User: The target is a Campylobacter metallophosphoesterase, possibly a single domain of it, and the binder is a nanobody.

Target sequence: MSVYLCSDLHGDFKGFKRLLDKVAFKPNSNKIYILGDIIDRGKENIALLEYIMSLYESGCASVIKGNHELFLERYLRGELSSKQWSAWGGFGTFNELCKLSSHQKARIFDFVSTLPHFIELEAASKPCVLTHAGLMADFLVENNGKISVLKSLQKALNFDEFEFLISPDIHYMSHAELARLDKYLFVGHVPTFQLDINGQNYIIKNEFYTDLDSGSGYSGGRVCALRLDDMKEFYA

Starting nanobody: EVQLVESGGGLVQTGDSLRLSCAASGSNLEFVTSAWFRQAPGKQRELVARVTFDDDTKYADFAKVRFTISRDTAKQTVYLQMSSLRPEDTAVYYCAVLRDHRRYWGQGTQVTVSS

A model of the two together, with the target as the first chain:
């Protein structure tokens, strides 16, 4: 019945469990969407990922691919070294992953390599789009003076998966451009303390999009959830 | 402070080659994504090519055959080698880097390709 959004958990498994307790999450009647970046920087990266995989298999969670899931995928394909991954905060995840069997690694690979990059939902009878990072400003698709969010995301993804997953552009688009978007967005990826004038780690909502990355994985950060039913914020 | 200075633009003829350079300071290119963008008069700015911190390259469709992005991290310089230039390649070319969830831009260098 209730639908929750969260993002950028970055291995904070204890924080995620506290968050579920705070919202009194009911696996049989609630749904949670995780907008990527489950792993890296934190202390319990693989354990959290496997827990979320079990929620997904139970049908109460959906997961959108983040750039850190792409790094794990590329590492397992031999396309990214552990040194390169560590430059993006993957040292802990790499060490945890090395302790797993080939079968466990294969299950993880199949999961992260097949994650969707965006999902369309309705919130309060209005269409919205969930994605990890947001739009790429140089890949906008216009139709009759409006910007098609879905087509713009697909165009950017078709160009380059990595650039798509790391783009900060939505946070620097002009008000005039944002006013032309045909759908509201929910994103993560850029921690809100980097955007907030006072450096605080709260969900940032504006007229055109919401950023759900409350800085988990960074010093002083935390995990959060947003209940879509009433836009209520929860922090752990 | 991140600063990017493009050079190597100019007036050339159809079929010519040109090498653009972008000198970077205030950021280490080994740890960032570097890119070239272009903007023709009256058009939206568009990505030309990018190279990631791990040397993965990607090109826009119009650039795949004719342009090559590269970098020299020892010199902290990003390059765009352009060949078989055409009048539709006429644009201001911008160097960009992505660092700490923000894009930084150079001031641009004009490339003009005459018929």
């Amino acid at each position: 019945m209730s639908v929750y959004l969260c993002s950028d958990l970055h291995g904070d498994f204890k924080g995620f469990k506290r968050l579920l307790d705070k919202v009194a999450f009911k696996p049989n009647s609630n749904k949670i969407y995780i907008l990527g970046d489950i792993i890296d920087r934190g202390k319990e990266n693989i354990a959290l990922l496997e827990y979320i995989m079990s929620l997904y298999e139970s049908g109460c969670a959906s997961v959108i691919k983040g750039n850190h899931e792409l790094f794990l995928e590329r590492y397992l394909r031999g396309e990214l070294s552990s040194k390169q991954w560590s430059a993006w905060g993957g040292f802990g995840t790499f060490n945890e992953l090395c302790k797993l069997s080939s079968h466990q690694k294969a299950r993880i690979f199949d999961f992260v390599s097949t994650l969707p990059h965006f999902i369309e939902l309705e919130a309060a009878s209005k269409p919205c789009v969930l994605t990890h990072a947001g739009l790429m400003a140089d890949f906008l698709v216009e139709n009759n003076g409006k910007i098609s969010v879905l087509k713009s995301l697909q165009k950017a993804l078709n160009f380059d998966e990595f650039e798509f997953l790391i783009s900060p552009d939505i946070h620097y688009m002009s008000h005039a451009e944002l006013a032309r978007l045909d759908k509201y967005l929910f994103v993560g990826h850029v921690p809100t303390f980097q955007l907030d004038i006072n450096g605080q780690n709260y969900i940032i909502k504006n007229e055109f999009y919401t950023d759900l990355d409350s800085g988990s994985g960074y010093s002083g950060g935390r995990v959060c959830a947003l209940r879509l039913d009433d836009m209520k914020e929860f922090y752990a | 402070e991140v600063q990017l200075v493009e050079s190597g633009g100019g007036l050339v003829q159809t079929g010519d080659s040109l090498r653009l350079s972008c000198a970077a300071s205030g950021s280490n290119l080994e740890f960032v994504t570097s890119a070239w963008f272009r903007q023709a008069p009256g058009k939206q700015r568009e990505l030309v090519a990018r190279v990631t911190f791990d040397d993965d390259t990607k090109y826009a469709d119009f650039a795949k055959v004719r342009f090559t992005i590269s970098r020299d991290t020892a010199k902290q310089t990003v390059y765009l080698q352009m060949s078989s230039l055409r009048p539709e390649d006429t644009a201001v070319y911008y160097c960009a880097v992505l660092r700490d969830h923000r894009r930084y831009w150079g001031q641009g260098t004009q490339v003009t390709v005459s018929s």

What is the site like?

Expert: It includes an acidic and aromatic stretch from target Phe159 to Asp169, a helix carrying Gln84 and Trp88, and a loop around His189. All structures and binding outcomes here are computed predictions, not measurements. Numbering runs sequentially along each chain rather than following an antibody scheme.

User: What do the nanobody substitutions T33S and Y59F do?

Expert: Thr33 in CDR1 grazes target Phe162, Glu163 and Ile166, while Tyr59 in CDR2 brushes target Phe159. The variant scores above the starting design and becomes the template, the best design so far. Ser33 hydrogen-bonds to target Glu163, and Phe59 remains peripheral. The bond may help, but neither substitution is tested alone.

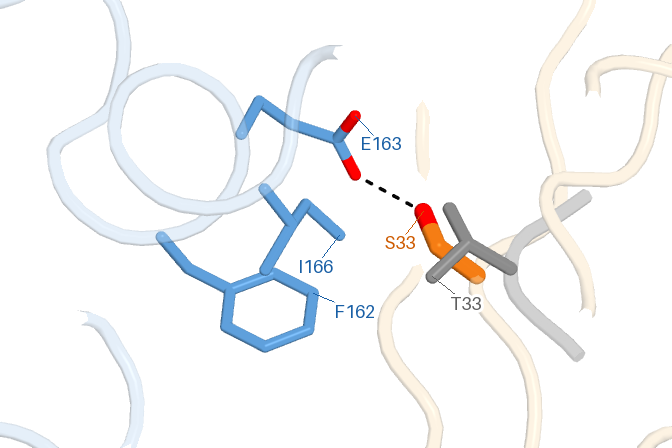
T33S beside target Phe162, Glu163 and Ile166, with the old side chain gray, the new one orange and target residues blue. The close-ups each come from a single predicted structure, whose polar contacts are dashed; the text counts only contacts that most of the models share.

User: What about R50W?

Expert: Arg50 in CDR2 forms salt bridges with target Asp160 and Glu163. Predicted affinity is higher with tryptophan, which is kept. Trp50 lies against target Met136, Phe159 and Glu163, hydrogen-bonding to the last. Binder Lys58 gains a salt bridge to target Asp160 and a hydrogen bond to the Phe159 backbone. A broad ring probably covers this patch better while the lysine takes over charge pairing.

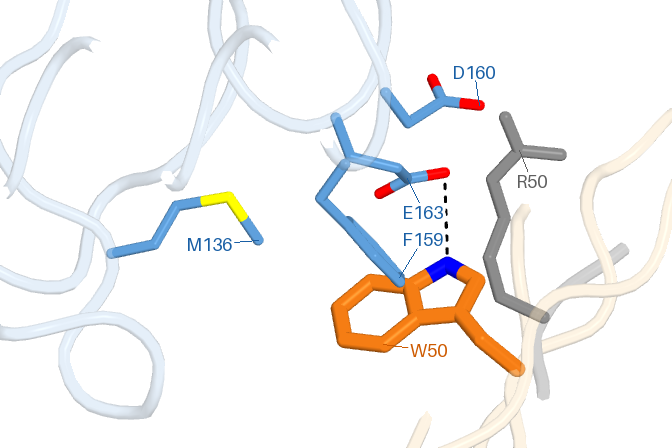
R50W with target Met136, Phe159, Asp160 and Glu163.

User: And W50Y?

Expert: This replaces the indole resting on target Met136, Phe159 and Glu163. Predicted binding is reduced, so Trp50 stays. Tyrosine hydrogen-bonds to target Asp160 and still meets Phe159 and Glu163, but not Met136, suggesting that ring size or shape matters.

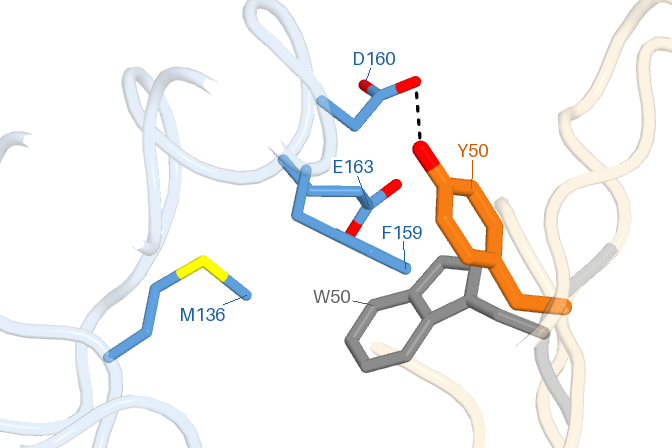
W50Y with target Met136, Phe159, Asp160 and Glu163.

User: How does T52H with R103N fare?

Expert: Thr52 in CDR2 skims target Asp160 and Glu163, and Arg103 in CDR3 forms a salt bridge with target Asp169. The variant scores far below the template and cannot be placed reliably. Losing the charge pair could contribute, as could histidine's bulk.

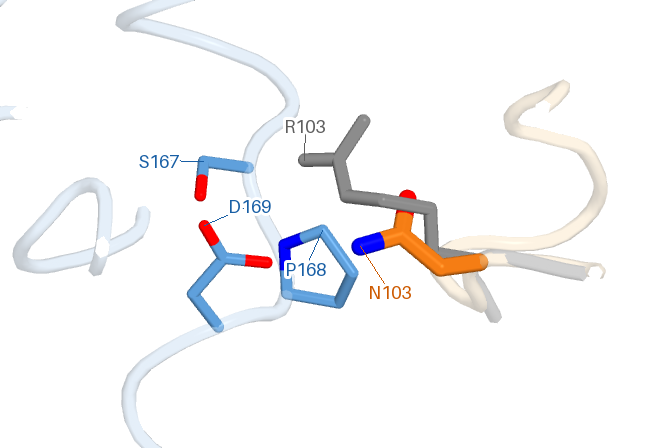
R103N laid onto the template's pose, near target Ser167, Pro168 and Asp169.

User: What does T52G do?

Expert: It removes threonine's marginal contact with target Asp160 and Glu163. This is predicted to boost binding, and Gly52 joins the template. Glycine makes no lasting target contact, so the contacts do not explain the gain.

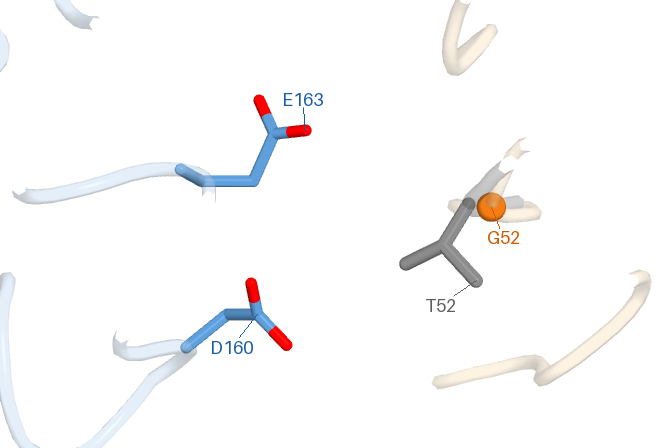
T52G beside target Asp160 and Glu163.

User: What about W50R with R103Y?

Expert: Trp50 now covers target Phe159, Asp160 and Glu163, while Arg103 pairs with target Asp169. Predicted affinity is much lower, and the template stands. Arg50 bridges to target Glu163, but Tyr103 leans on target Pro168 with no salt bridge. Binder Phe37 and Arg45 lose target Asp138, while binder Phe53 and Asp54 reach target Phe71 and Arg74, respectively, suggesting that the nanobody shifts.

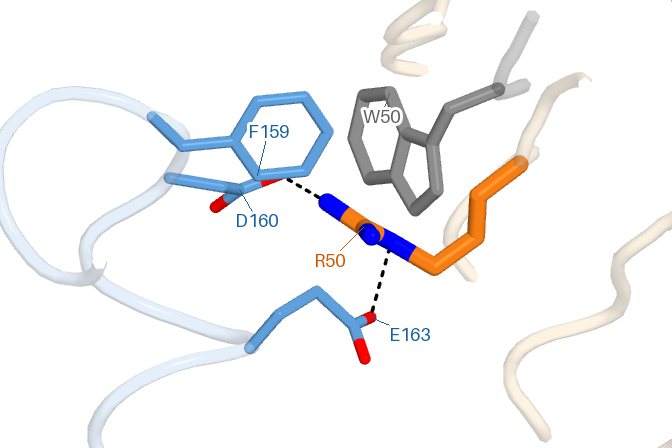
W50R among target Phe159, Asp160 and Glu163.

User: And K58S with H101Y?

Expert: Lys58 in CDR2 holds target Phe159 and Asp160. His101 in CDR3 sits against target His189, Val190 and Pro191 and hydrogen-bonds to Gln194. By the model, this variant is far less likely to bind than the template. No dependable pose emerges, and either substitution could be responsible.

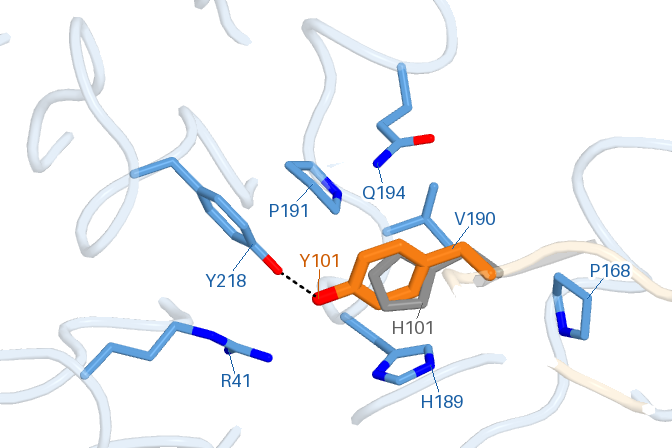
H101Y near target His189, Val190, Pro191 and Gln194.

User: What happens with F53L and R103K?

Expert: Phe53 in CDR2 nestles among target Leu80, Gln84, Trp88 and Phe162, and Arg103 pairs with target Asp169. Predicted binding is sharply reduced, with the pose uncertain. Preserving hydrophobicity and charge is apparently insufficient, so shape may matter at one or both positions.

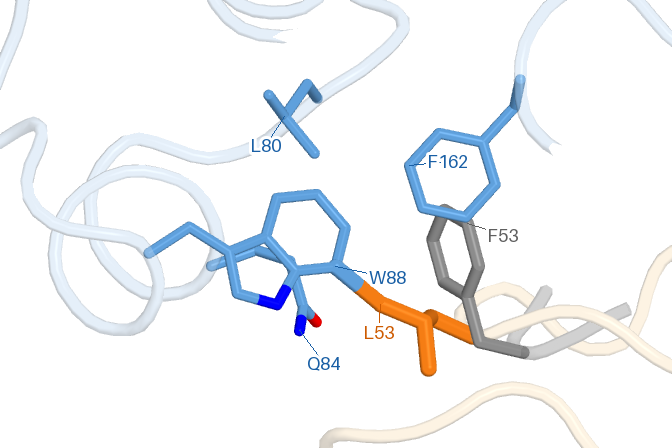
F53L among target Leu80, Gln84, Trp88 and Phe162.

User: And F53A with R102N?

Expert: Phe53 occupies that same cluster, while Arg102 in CDR3 only brushes target Pro168 and Tyr172. The variant scores far below the template and has no trustworthy pose. Removing the ring is a plausible cause, though its effect is not isolated.

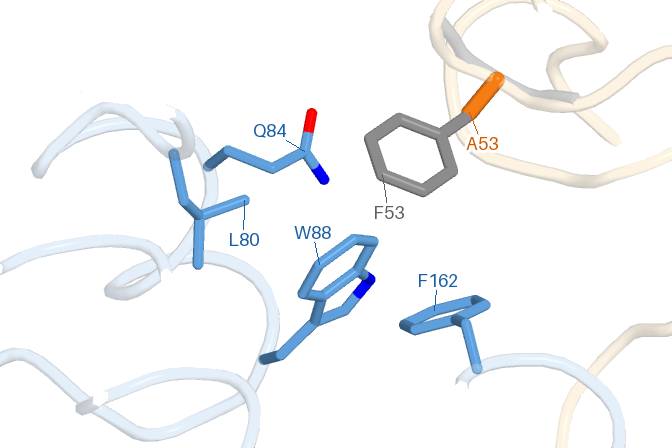
F53A laid onto the template's pose, with target Leu80, Gln84, Trp88 and Phe162.

User: What does W50R do alone?

Expert: Trp50 spans target Phe159, Asp160 and Glu163. Restoring arginine is predicted to diminish binding greatly, so tryptophan remains. Arg50 forms a salt bridge with target Asp160, while binder Lys58 loses its own bridge there and its bond to the target backbone. The two positive side chains may compete for one acid.

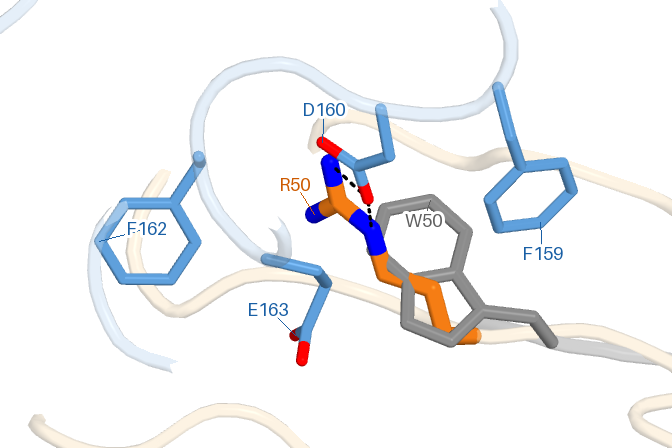
W50R with target Phe159, Asp160, Phe162 and Glu163.

User: How about S34T with L98I?

Expert: Ser34 in CDR1 has no persistent target contact, and Leu98 in CDR3 rests on target Ile166 and Pro168. Predicted binding is improved, and both substitutions enter the template. Ile98 keeps the same partners, Thr34 gains none, and binder Ser33 loses its hydrogen bond to target Glu163. The contacts leave the gain unexplained, although beta-branched side chains might steady the nanobody's backbone.

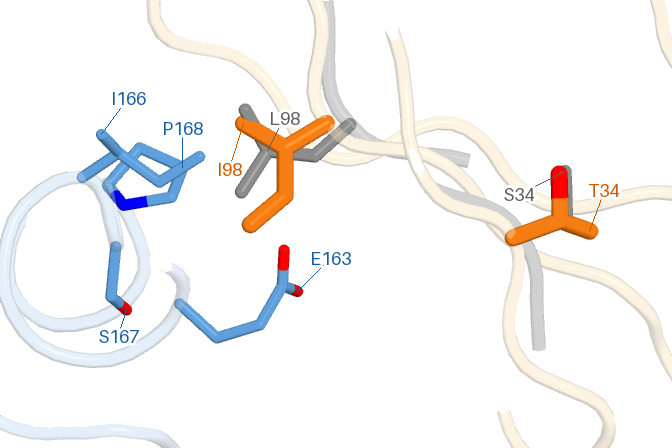
L98I and S34T with target Glu163, Ile166, Ser167 and Pro168.

User: What about W50K with H101Q?

Expert: Trp50 covers target Phe159, Asp160 and Glu163, while His101 hydrogen-bonds to target Gln194 and now the His189 backbone. Predicted affinity is far lower than the template's. Lys50 bridges to target Asp160, and binder Lys58 again loses its bond to the target backbone. Gln101 stays against the loop but trades both hydrogen bonds for one to target Tyr218. The new polar contacts seemingly cannot replace what the rings provide.

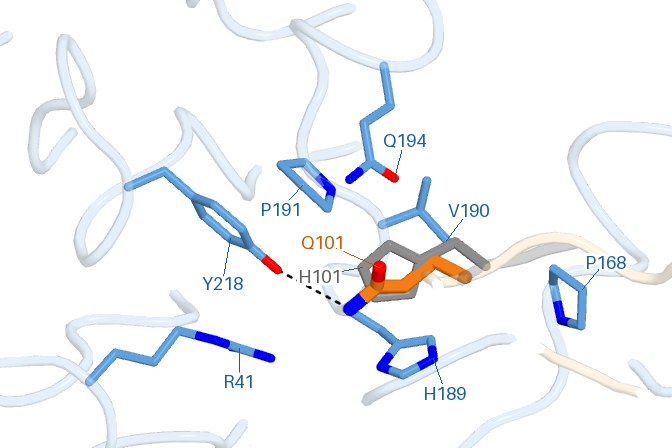
H101Q near target His189, Val190, Pro191, Gln194 and Tyr218.

User: And R103W?

Expert: Arg103 supplies the salt bridge to target Asp169. The variant is much less likely to bind, by the model, and is dropped. Trp103 hydrogen-bonds to that aspartate, and binder Phe37 loses target Asp138. A neutral donor is probably a poor replacement for a charged partner.

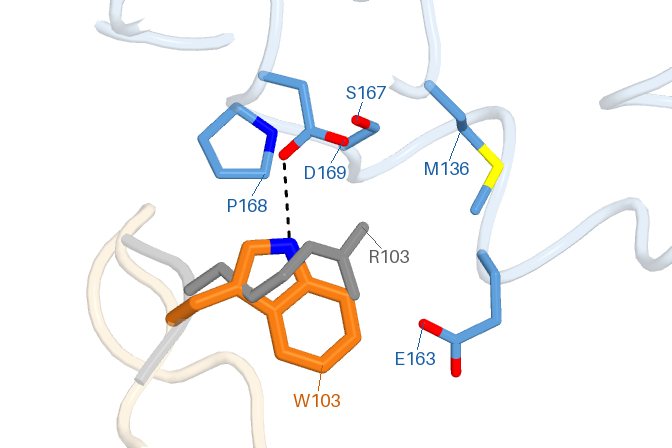
R103W near target Met136, Glu163, Pro168 and Asp169.

User: What does E30K do?

Expert: Glu30 in CDR1 lightly contacts target Lys83 and Gln84. The variant scores below the template, so Glu30 stays. Lys30 grazes only target Gln84, and binder Phe31 comes off target Trp88. Repulsion from target Lys83 may unsettle CDR1.

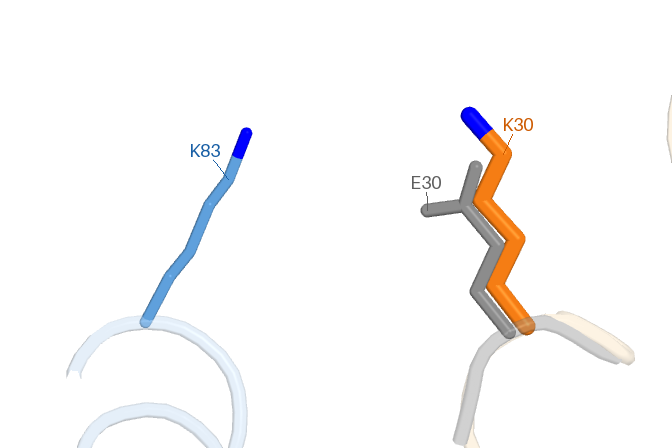
E30K beside target Lys83.

User: And I98V?

Expert: Ile98 lies against target Ile166 and Pro168. Predicted binding is essentially unchanged, and the template keeps isoleucine. Valine reaches both partners, so the extra carbon seems dispensable.

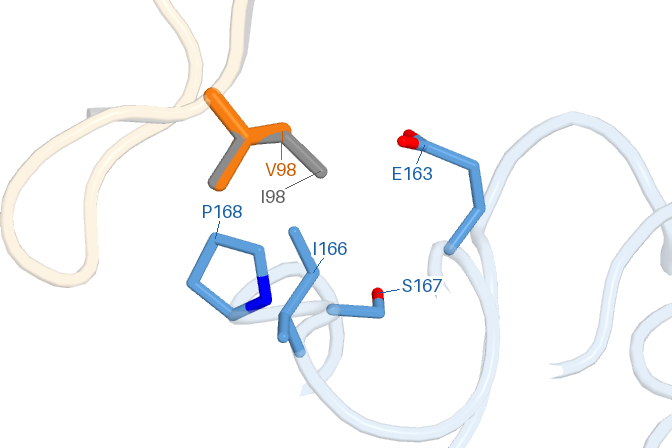
I98V with target Glu163, Ile166, Ser167 and Pro168.

User: Which design is best overall?

Expert: The template carrying T33S, S34T, R50W, T52G, Y59F and L98I scores far above the start, with a confidently predicted interface.

Final sequence: EVQLVESGGGLVQTGDSLRLSCAASGSNLEFVSTAWFRQAPGKQRELVAWVGFDDDTKFADFAKVRFTISRDTAKQTVYLQMSSLRPEDTAVYYCAVIRDHRRYWGQGTQVTVSS

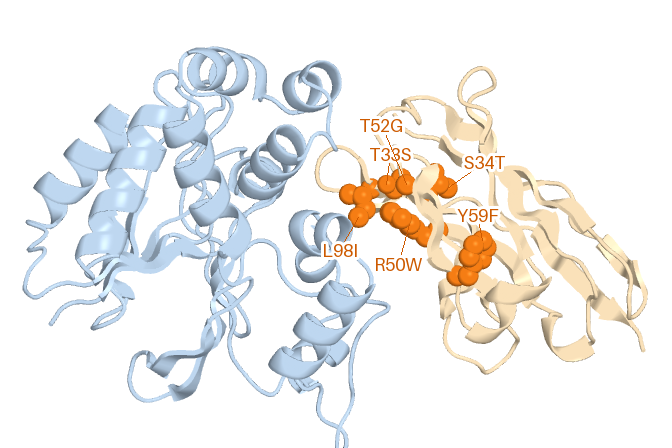
The whole final complex, with the target pale blue, the nanobody pale orange and side chains that differ from the start as orange spheres.

User: What does this target want from a binder?

Expert: The predictions favor tryptophan at binder position 50, covering target Phe159, Asp160 and Glu163, and arginine at binder position 103, paired with target Asp169. Single substitutions support both. They also favor binder Phe53 in the cluster around target Trp88, binder Lys58 at target Asp160, and binder His101 against the target's His189 loop, though that evidence comes from paired substitutions.

Around these, binder Phe31 meets target Trp88, framework Phe37 and Arg45 engage target Asp138, and framework Leu47 touches target Phe159. Glycine suits binder position 52, and isoleucine or valine suits 98.

The predictions disfavor lysine at binder position 30, tyrosine or arginine at 50, and giving up Arg103. Although much of the site is acidic, an added salt bridge need not raise predicted affinity when it displaces a well-fitted ring.